# Side-chain changes in a minibinder against a glyoxalase-like protein

The target is a glyoxalase-like domain-containing protein from Pseudonocardiaceae, and the sequence shown may be one domain of it. The binder is a 91-residue minibinder.

Target sequence: MSVPTLGAVVLDCPDPLALSTFYAALLDWPAPEAGDDNSWMSIKGDAGRIDFQQVGNYLPPTWPVGDRPQMFHLDLAVADLPAAAERAVGLGAKLLDDSADTFWVYADPAGHPFCLCAC

Starting binder: SSSKFLAVAFIFKKPEKNAQLSVNFFRLRDKDGKILQVMAANLYRKPPGAGVPDLEESFSMKAPAESLIEEFIEAGLEKALEAFEEFLRRN

Predicted complex (target, then binder):
């Protein structure tokens, strides 16, 4: 059986337009597109699609432990980890953990952890 | 490389109950760099008069990276759909 490719993942967030804009910039993907309205946004690039759903009772996940552990996080490959990290912070990410040699963990503007990985 | 996501989501909606299930399959890198296969199921309900849903319940399943993805997806969907049926009965 073939290895699956990215279809879409769904990120819950308080503001799909803002979060989808962050990831489109980070990934250098085309501008976000709305579903029926801005409560659901999508971005699509060659590598796949990410969907963003507005949730009324949104609380950011806790990291690395806590009452709201992340259900999943994105793992984004980069060629130059320090350069990619500087770019991510400039777009609004916040550093969570840079203790590993080949991957560092950031929070996106909605508080989701994601990894930048030179793997 | 990890810029290509090995991820897929399944969305099940029951508009007449203002309910939704999202089932995300993806890989998770833990703090030690170990890769796991993960299913995350989220159960939502739209409150009366609201324009967007609230997340009410969630759970996950994990398996080693070498697990057969088709079997993991089948098992994960079965468990998530059973949970959704129970969620719908609870109103």
């Amino acid at each position: 059986m073939s290895v699956p490719t990215l279809g879409a993942v769904v990120l819950d967030c308080p503001d799909p337009l803002a979060l989808s804009t962050f990831y489109a910039a980070l990934l250098d993907w085309p501008a976000p597109e709305a579903g029926d309205d801005n409560s659901w946004m999508s971005i699509k690039g060659d590598a796949g699609r990410i969907d963003f759903q507005q949730v009324g009772n949104y609380l950011p996940p806790t990291w690395p432990v806590g009452d709201r552990p992340q259900m999943f996080h994105l793992d984004l490959a980069v060629a130059d980890l320090p350069a990619a990290a500087e770019r991510a912070v400039g777009l609004g990410a916040k550093l969570l953990d840079d203790s590993a040699d080949t991957f560092w963990v950031y929070a996106d503007p909605a508080g989701h952890p994601f990894c930048l990985c030179a793997c | 490389s990890s810029s290509k996501f090995l991820a897929v989501a399944f969305i099940f909606k029951k508009p007449e109950k203002n309910a939704q299930l999202s089932v995300n399959f993806f890989r998770l890198r833990d703090k030690d760099g170990k890769i796991l296969q993960v299913m995350a199921a989220n159960l939502y309900r739209k409150p009366p008069g609201a324009g967007v849903p609230d997340l009410e319940e969630s759970f996950s399943m994990k398996a080693p990276a070498e697990s057969l993805i088709e079997e993991f997806i089948e098992a994960g969907l079965e468990k998530a759909l059973e949970a959704f049926e129970e969620f719908l009965r609870r109103n």

The site on the target spans strands and loops. It offers nonpolar side chains such as L6, V9, M71, F72 and F103, polar ones such as Q53, N57 and H73, and the acidic D12 and D75.

Each variant is made from the running best, initially the starting binder, and compared with it. All structures and outcomes here are a model's predictions, untested by experiment.

## 1. F5V

The F5V variant's predicted affinity for the target is far lower than that of the running best. Binder F5 lies in a loop and rests against target L74; with valine there, the binder cannot be placed reliably. Valine is also nonpolar, so the size or shape of the ring may be what matters. F5 stays.

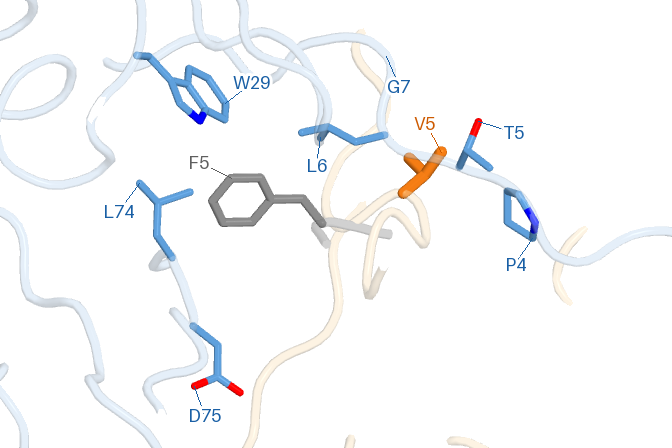
F5V laid onto the earlier pose, with the old side chain gray, the new one orange, and target residues, including L6 and L74, blue. Throughout, dashed lines are the polar contacts of just the one model drawn; some don't hold up in repeat predictions, and the text doesn't count them.

## 2. K4R

In comparison to the running best, the binder carrying K4R shows a loss of predicted affinity. Binder K4, in a loop, has no lasting contact with the target, and the arginine variant's placement is uncertain. Both side chains are positive, and the contacts do not explain the loss. K4 stays.

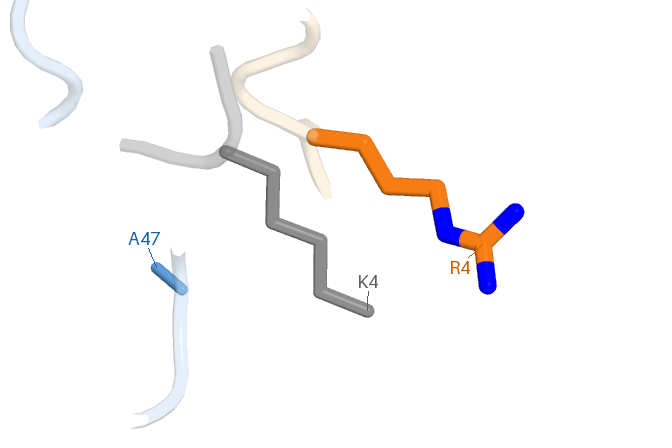
K4R, shown with target A47.

## 3. S60T

For the S60T variant, the computed result is a gain in binding over the running best. On binder strand 4, serine only grazes target M71, whereas threonine settles against it. Elsewhere, binder F10, F12 and F26 gain contact with target L6, P4 and H73, respectively. Threonine keeps the hydroxyl and adds a methyl group, which plausibly suits the nonpolar methionine and helps seat the binder. S60T is carried forward.

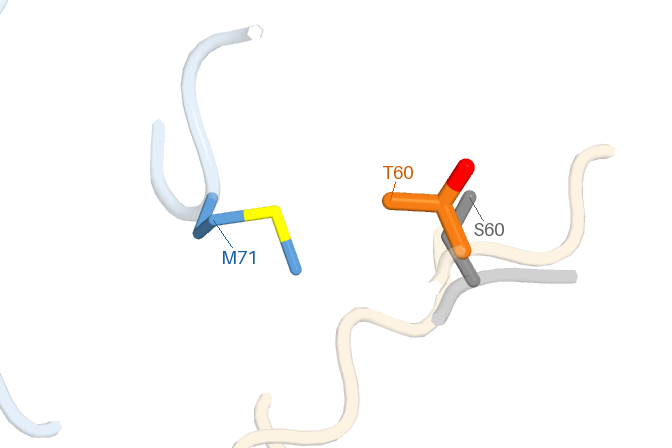
S60T, shown with target M71.

## 4. R29K

The R29K variant is predicted to be a far worse binder than the running best. Binder R29, on strand 2, forms a salt bridge with target D75, lies against target F103 and C115, and makes a backbone hydrogen bond to target H73. The lysine variant finds no dependable binding position.

Lysine preserves the charge but lacks arginine's flat guanidinium group, which can hydrogen-bond to a carboxylate while resting against a ring. Charge alone is apparently insufficient, and R29 stays.

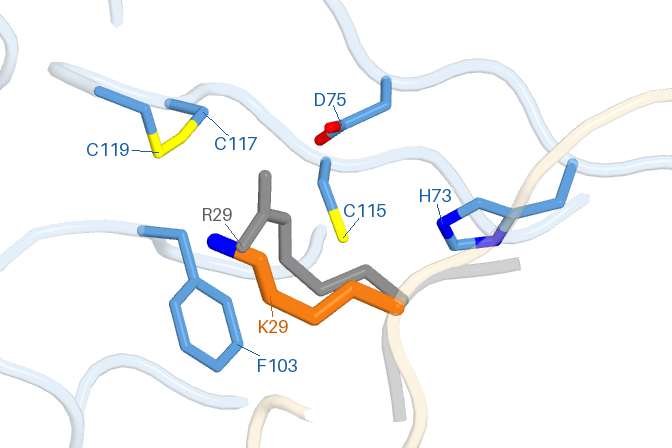
R29K laid onto the earlier pose, with target H73, D75, F103 and C115.

## 5. L28F

With L28F, the binder is predicted to underperform the running best by a wide margin. Leucine on binder strand 2 contacts target Q70 and H73; phenylalanine keeps only H73. Binder V8 and F10 also lose target L6, and binder A9 loses its backbone hydrogen bond with target G7. The larger, rigid ring may shift the binder enough to loosen strand 1. L28 stays.

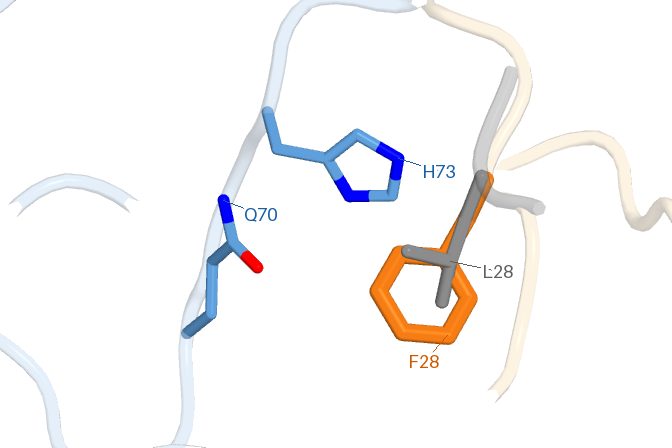
L28F, shown with target Q70 and H73.

## 6. K14Y and Y44Q

From what the model says, K14Y with Y44Q likely diminishes binding greatly. Binder K14, on strand 1, only brushes target M1. Binder Y44, on strand 3, hydrogen-bonds to target D12 and Q53 and lies against both, as well as target V55. No trustworthy complex emerges for the variant. Glutamine can form hydrogen bonds but lacks tyrosine's reach and broad face, a possible cause, although the two changes cannot be separated. Neither is kept.

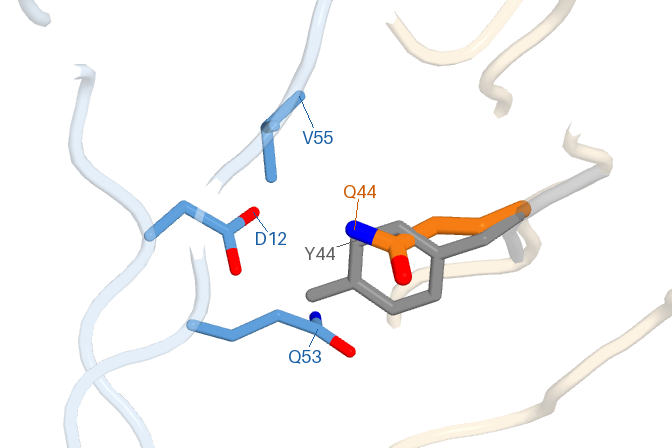
Y44Q laid onto the earlier pose, with target D12, Q53 and V55.

## 7. S58A

The S58A variant's modelled affinity appears far lower than that of the running best. Serine on binder strand 4 sits against target M71, while the alanine variant has no reliable placement. The change removes only a hydroxyl, which might support the local fit or the binder's own structure; the contacts do not account for so large a loss. S58 stays.

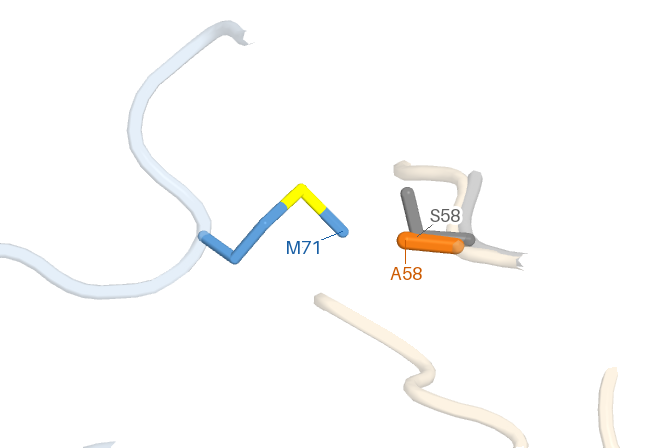
S58A laid onto the earlier pose, with target M71.

## 8. R27T

Compared with the running best, the binder carrying R27T shows a large loss of computed affinity. Binder R27, on strand 2, scarcely reaches target H73, and with threonine the arrangement of the complex is uncertain. A long, charged side chain becomes short and neutral, but so faint a contact leaves the result unexplained. R27 stays.

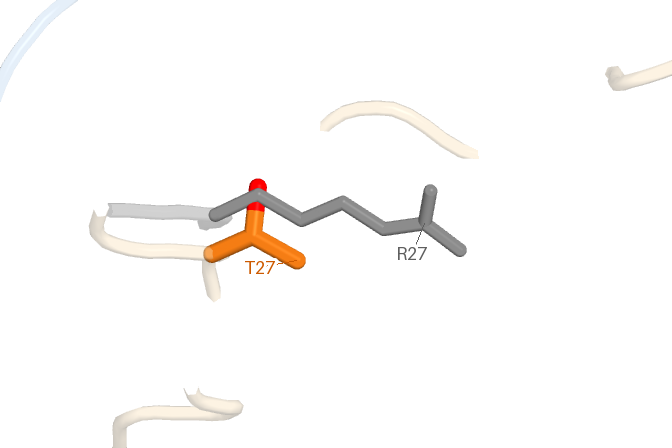
R27T, with no target residue near enough to be drawn.

## 9. F25W and V52Y

For the variant with F25W and V52Y, the predicted result is a large loss of binding relative to the running best. Binder F25, on strand 2, has marginal contact with target V9, and binder V52, in a loop, rests against target Q54. The model cannot settle on a position for the variant. Both changes add bulk, so crowding at either site is possible. Neither is kept.

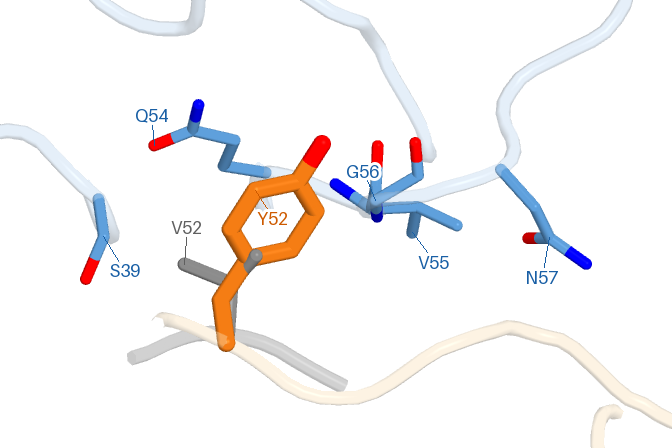
V52Y laid onto the earlier pose, with target S39 and Q54 through N57.

## 10. A41W and D54S

The variant with A41W and D54S is expected to bind the target far worse than the running best. Binder A41, on strand 3, just grazes target M71. Binder D54, on strand 4, lies against target N57 and hydrogen-bonds to its backbone. The variant yields no convincing complex. Tryptophan may be too large, or serine too short to keep that bond. Neither is kept.

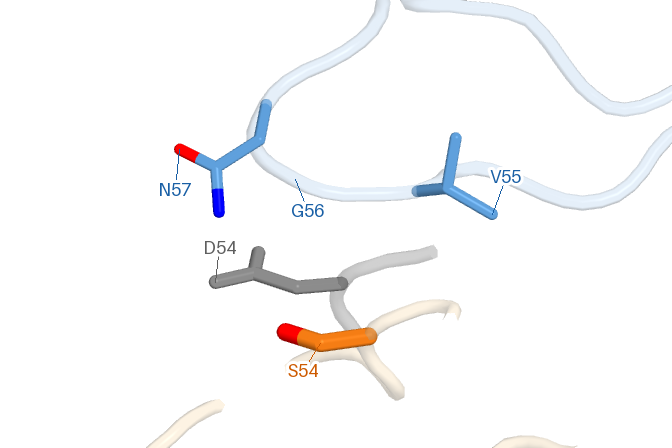
D54S, shown with target V55, G56 and N57.

## 11. A9Q and L28H

With A9Q and L28H, the binder greatly underperforms the running best in predicted binding. Binder A9, on strand 1, pairs its backbone with target G7 and touches target V9, while binder L28 contacts target Q70 and H73. The new contacts cannot be assigned with confidence. Glutamine may crowd the closely paired backbones, or histidine's ring may fit poorly, as phenylalanine's seems to at position 28. Neither is kept.

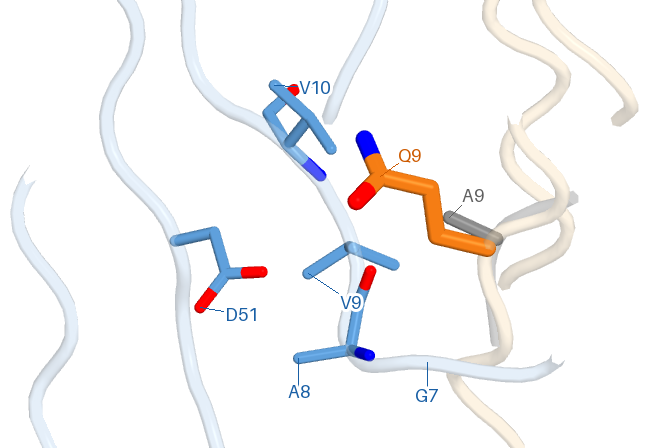
A9Q laid onto the earlier pose, with target G7 through V10.

## 12. V8G

According to the model, V8G likely enhances binding over the running best. Valine on binder strand 1 rests against target L6; glycine only skims target L6, G7 and V9, and binder A7 loses its close contact with target V9. Lighter contact does not itself explain a gain. Glycine's small size and flexibility may let this end of the strand lie with less strain. V8G is carried forward alongside S60T.

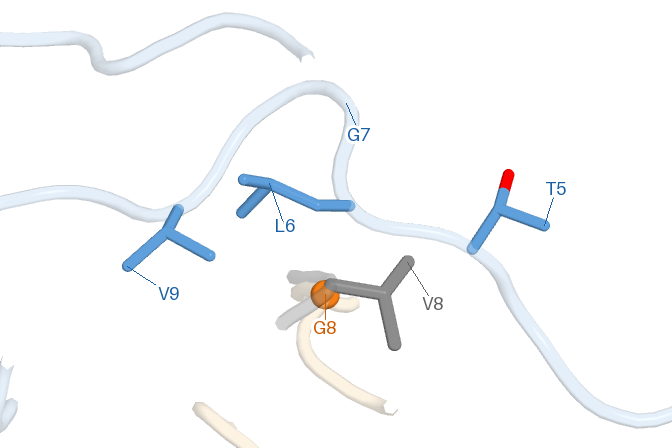
V8G, shown with target T5, L6, G7 and V9.

## 13. F5S

The F5S variant's computed affinity is seemingly far below that of the running best. Binder F5 has no persistent target contact in the running best, yet serine leaves the binder without a reliable position. Since valine also fares badly here, the ring may help shape the binder's loop, though the contacts cannot establish this. F5 stays.

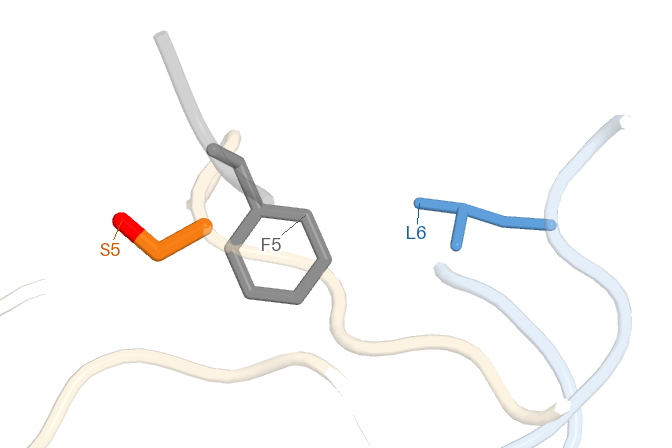
F5S, shown with target L6.

## 14. F26L and P53T

Against the running best, the binder carrying F26L and P53T shows a large drop in predicted affinity. Binder F26, on strand 2, nestles against target M71, F72 and H73. Binder P53, in a loop, shares a backbone hydrogen bond with target G56. The variant's placement is unresolved. Leucine offers less surface than phenylalanine, and threonine lacks proline's rigidity, so either could contribute. Neither is kept.

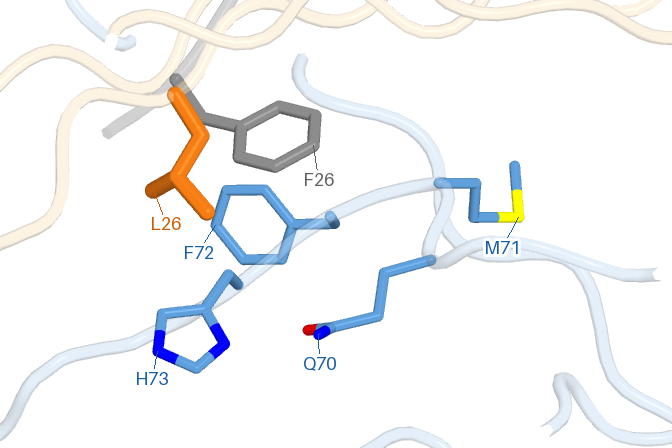
F26L laid onto the earlier pose, with target Q70 through H73.

## 15. I11Y

For I11Y, the modelled result is a large loss of binding relative to the running best. Isoleucine on binder strand 1 fits against target V10. Tyrosine gives this up for glancing contacts with target W40 and Q53. A compact, nonpolar side chain probably suits this spot better than a long ring with a polar tip. I11 stays.

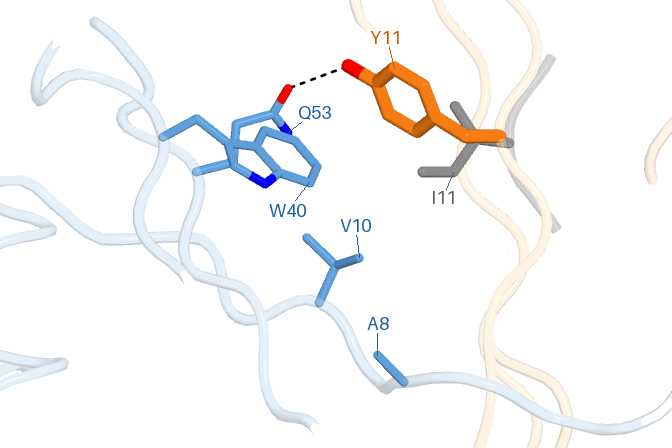
I11Y, shown with target A8, V10, W40 and Q53.

## 16. L55V

The L55V variant is computed to be a much worse binder than the running best. Binder L55, on strand 4, hydrogen-bonds through its backbone to target N57; with valine, no dependable complex is obtained. Valine has the same backbone groups, so any effect on that bond is presumably indirect, perhaps through its shorter side chain branching nearer the backbone. L55 stays.

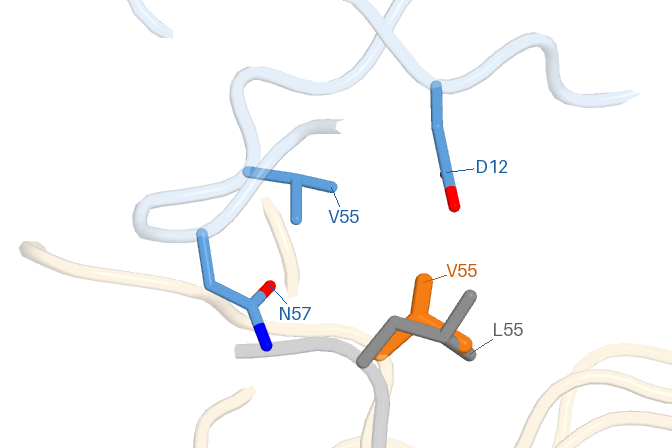
L55V laid onto the earlier pose, with target D12, V55 and N57.

## 17. A7S and S22N

With A7S and S22N, the binder is predicted to outperform the running best. At binder loop position 7, alanine grazes target V9, while serine lightly touches target G7, V9 and F72. On binder strand 2, S22 has no consistent target contact, whereas asparagine just reaches target V10 and Q53. These slightly larger polar side chains may improve the surface fit, but neither can be credited alone. Both are carried forward.

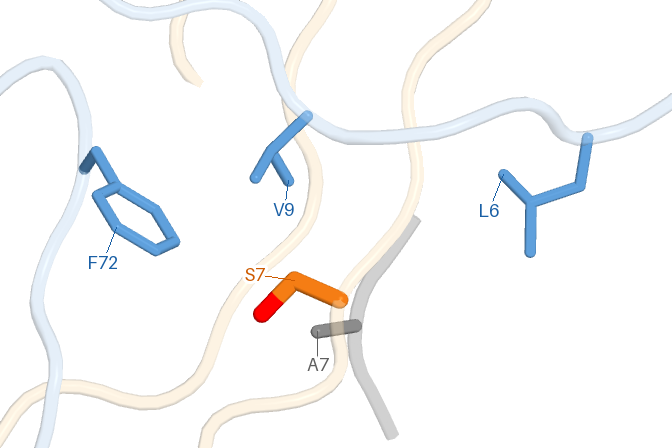
A7S, shown with target L6, V9 and F72.

## 18. Y44F and L55Y

The model suggests that Y44F with L55Y likely weakens binding greatly relative to the running best. Binder Y44 touches and hydrogen-bonds to target D12, and the backbone of binder L55 bonds to target N57. The variant cannot be positioned with confidence. Phenylalanine lacks the hydroxyl that suits a carboxylate, while tyrosine adds bulk at position 55; either or both may be responsible. Neither is kept.

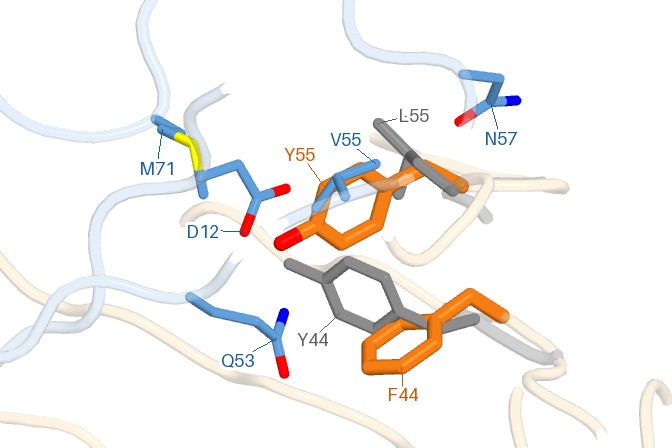
Y44F and L55Y laid onto the earlier pose, with target D12, Q53 and N57.

## 19. F26W

The F26W variant's predicted affinity is lower than that of the running best. Binder F26 contacts target M71, F72 and H73. Tryptophan keeps F72 and H73, trades M71 for target V9 and L74, and hydrogen-bonds to the H73 backbone. Elsewhere, binder A9 gains a backbone hydrogen bond with target A8, and binder Y44 a hydrogen bond to target Q53.

However, binder N24 loses its hydrogen bond to the target M71 backbone, and binder K31 loses contact with target W63. The larger ring seems to reseat the binder at a cost that the new contacts do not repay. F26 stays.

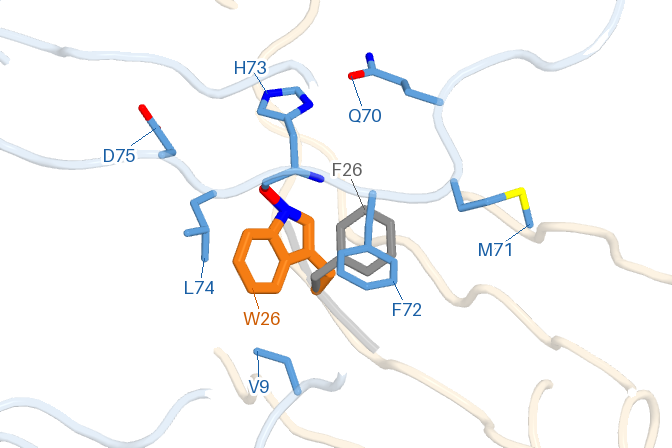
F26W, shown with target V9 and M71 through L74.

## The final design

The overall best is variant 17, which carries A7S, V8G, S22N and S60T. It is predicted to bind far better than the starting binder, and its interface is modelled with confidence.

Final binder: SSSKFLSGAFIFKKPEKNAQLNVNFFRLRDKDGKILQVMAANLYRKPPGAGVPDLEESFTMKAPAESLIEEFIEAGLEKALEAFEEFLRRN

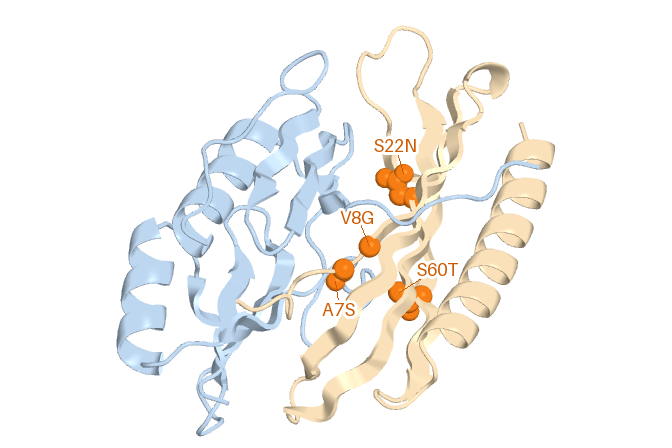
The whole final complex, with the target pale blue, the binder pale orange, and side chains that differ from the start as orange spheres.

## What this target wants from a binder

On binder strand 2, the predictions favor arginine at 29 against target D75 and F103, leucine at 28 against target Q70 and H73, and phenylalanine at 26 against target M71 through H73. Binder Q20 and N24 add hydrogen bonds, although neither is varied here.

On strand 1, binder A9 pairs with the target backbone, F10 and F12 provide aromatic contact, and isoleucine is preferred to tyrosine at 11. Binder Y44 offers its hydroxyl to target D12, while binder P53, D54 and L55 hydrogen-bond along target G56 and N57. Support for binder A9, Y44, P53 and D54 is less direct, since each is changed only in combination.

The favored changes are modest: threonine at binder position 60, which lies against target P69 in the final complex, glycine at 8, and serine at 7 together with asparagine at 22. The predictions argue against larger rings at 26 and 28, lysine at 29 and valine at 55. They also favor retaining binder K4, F5, R27 and S58, where sparse target contact does not mean that a side chain is free to change.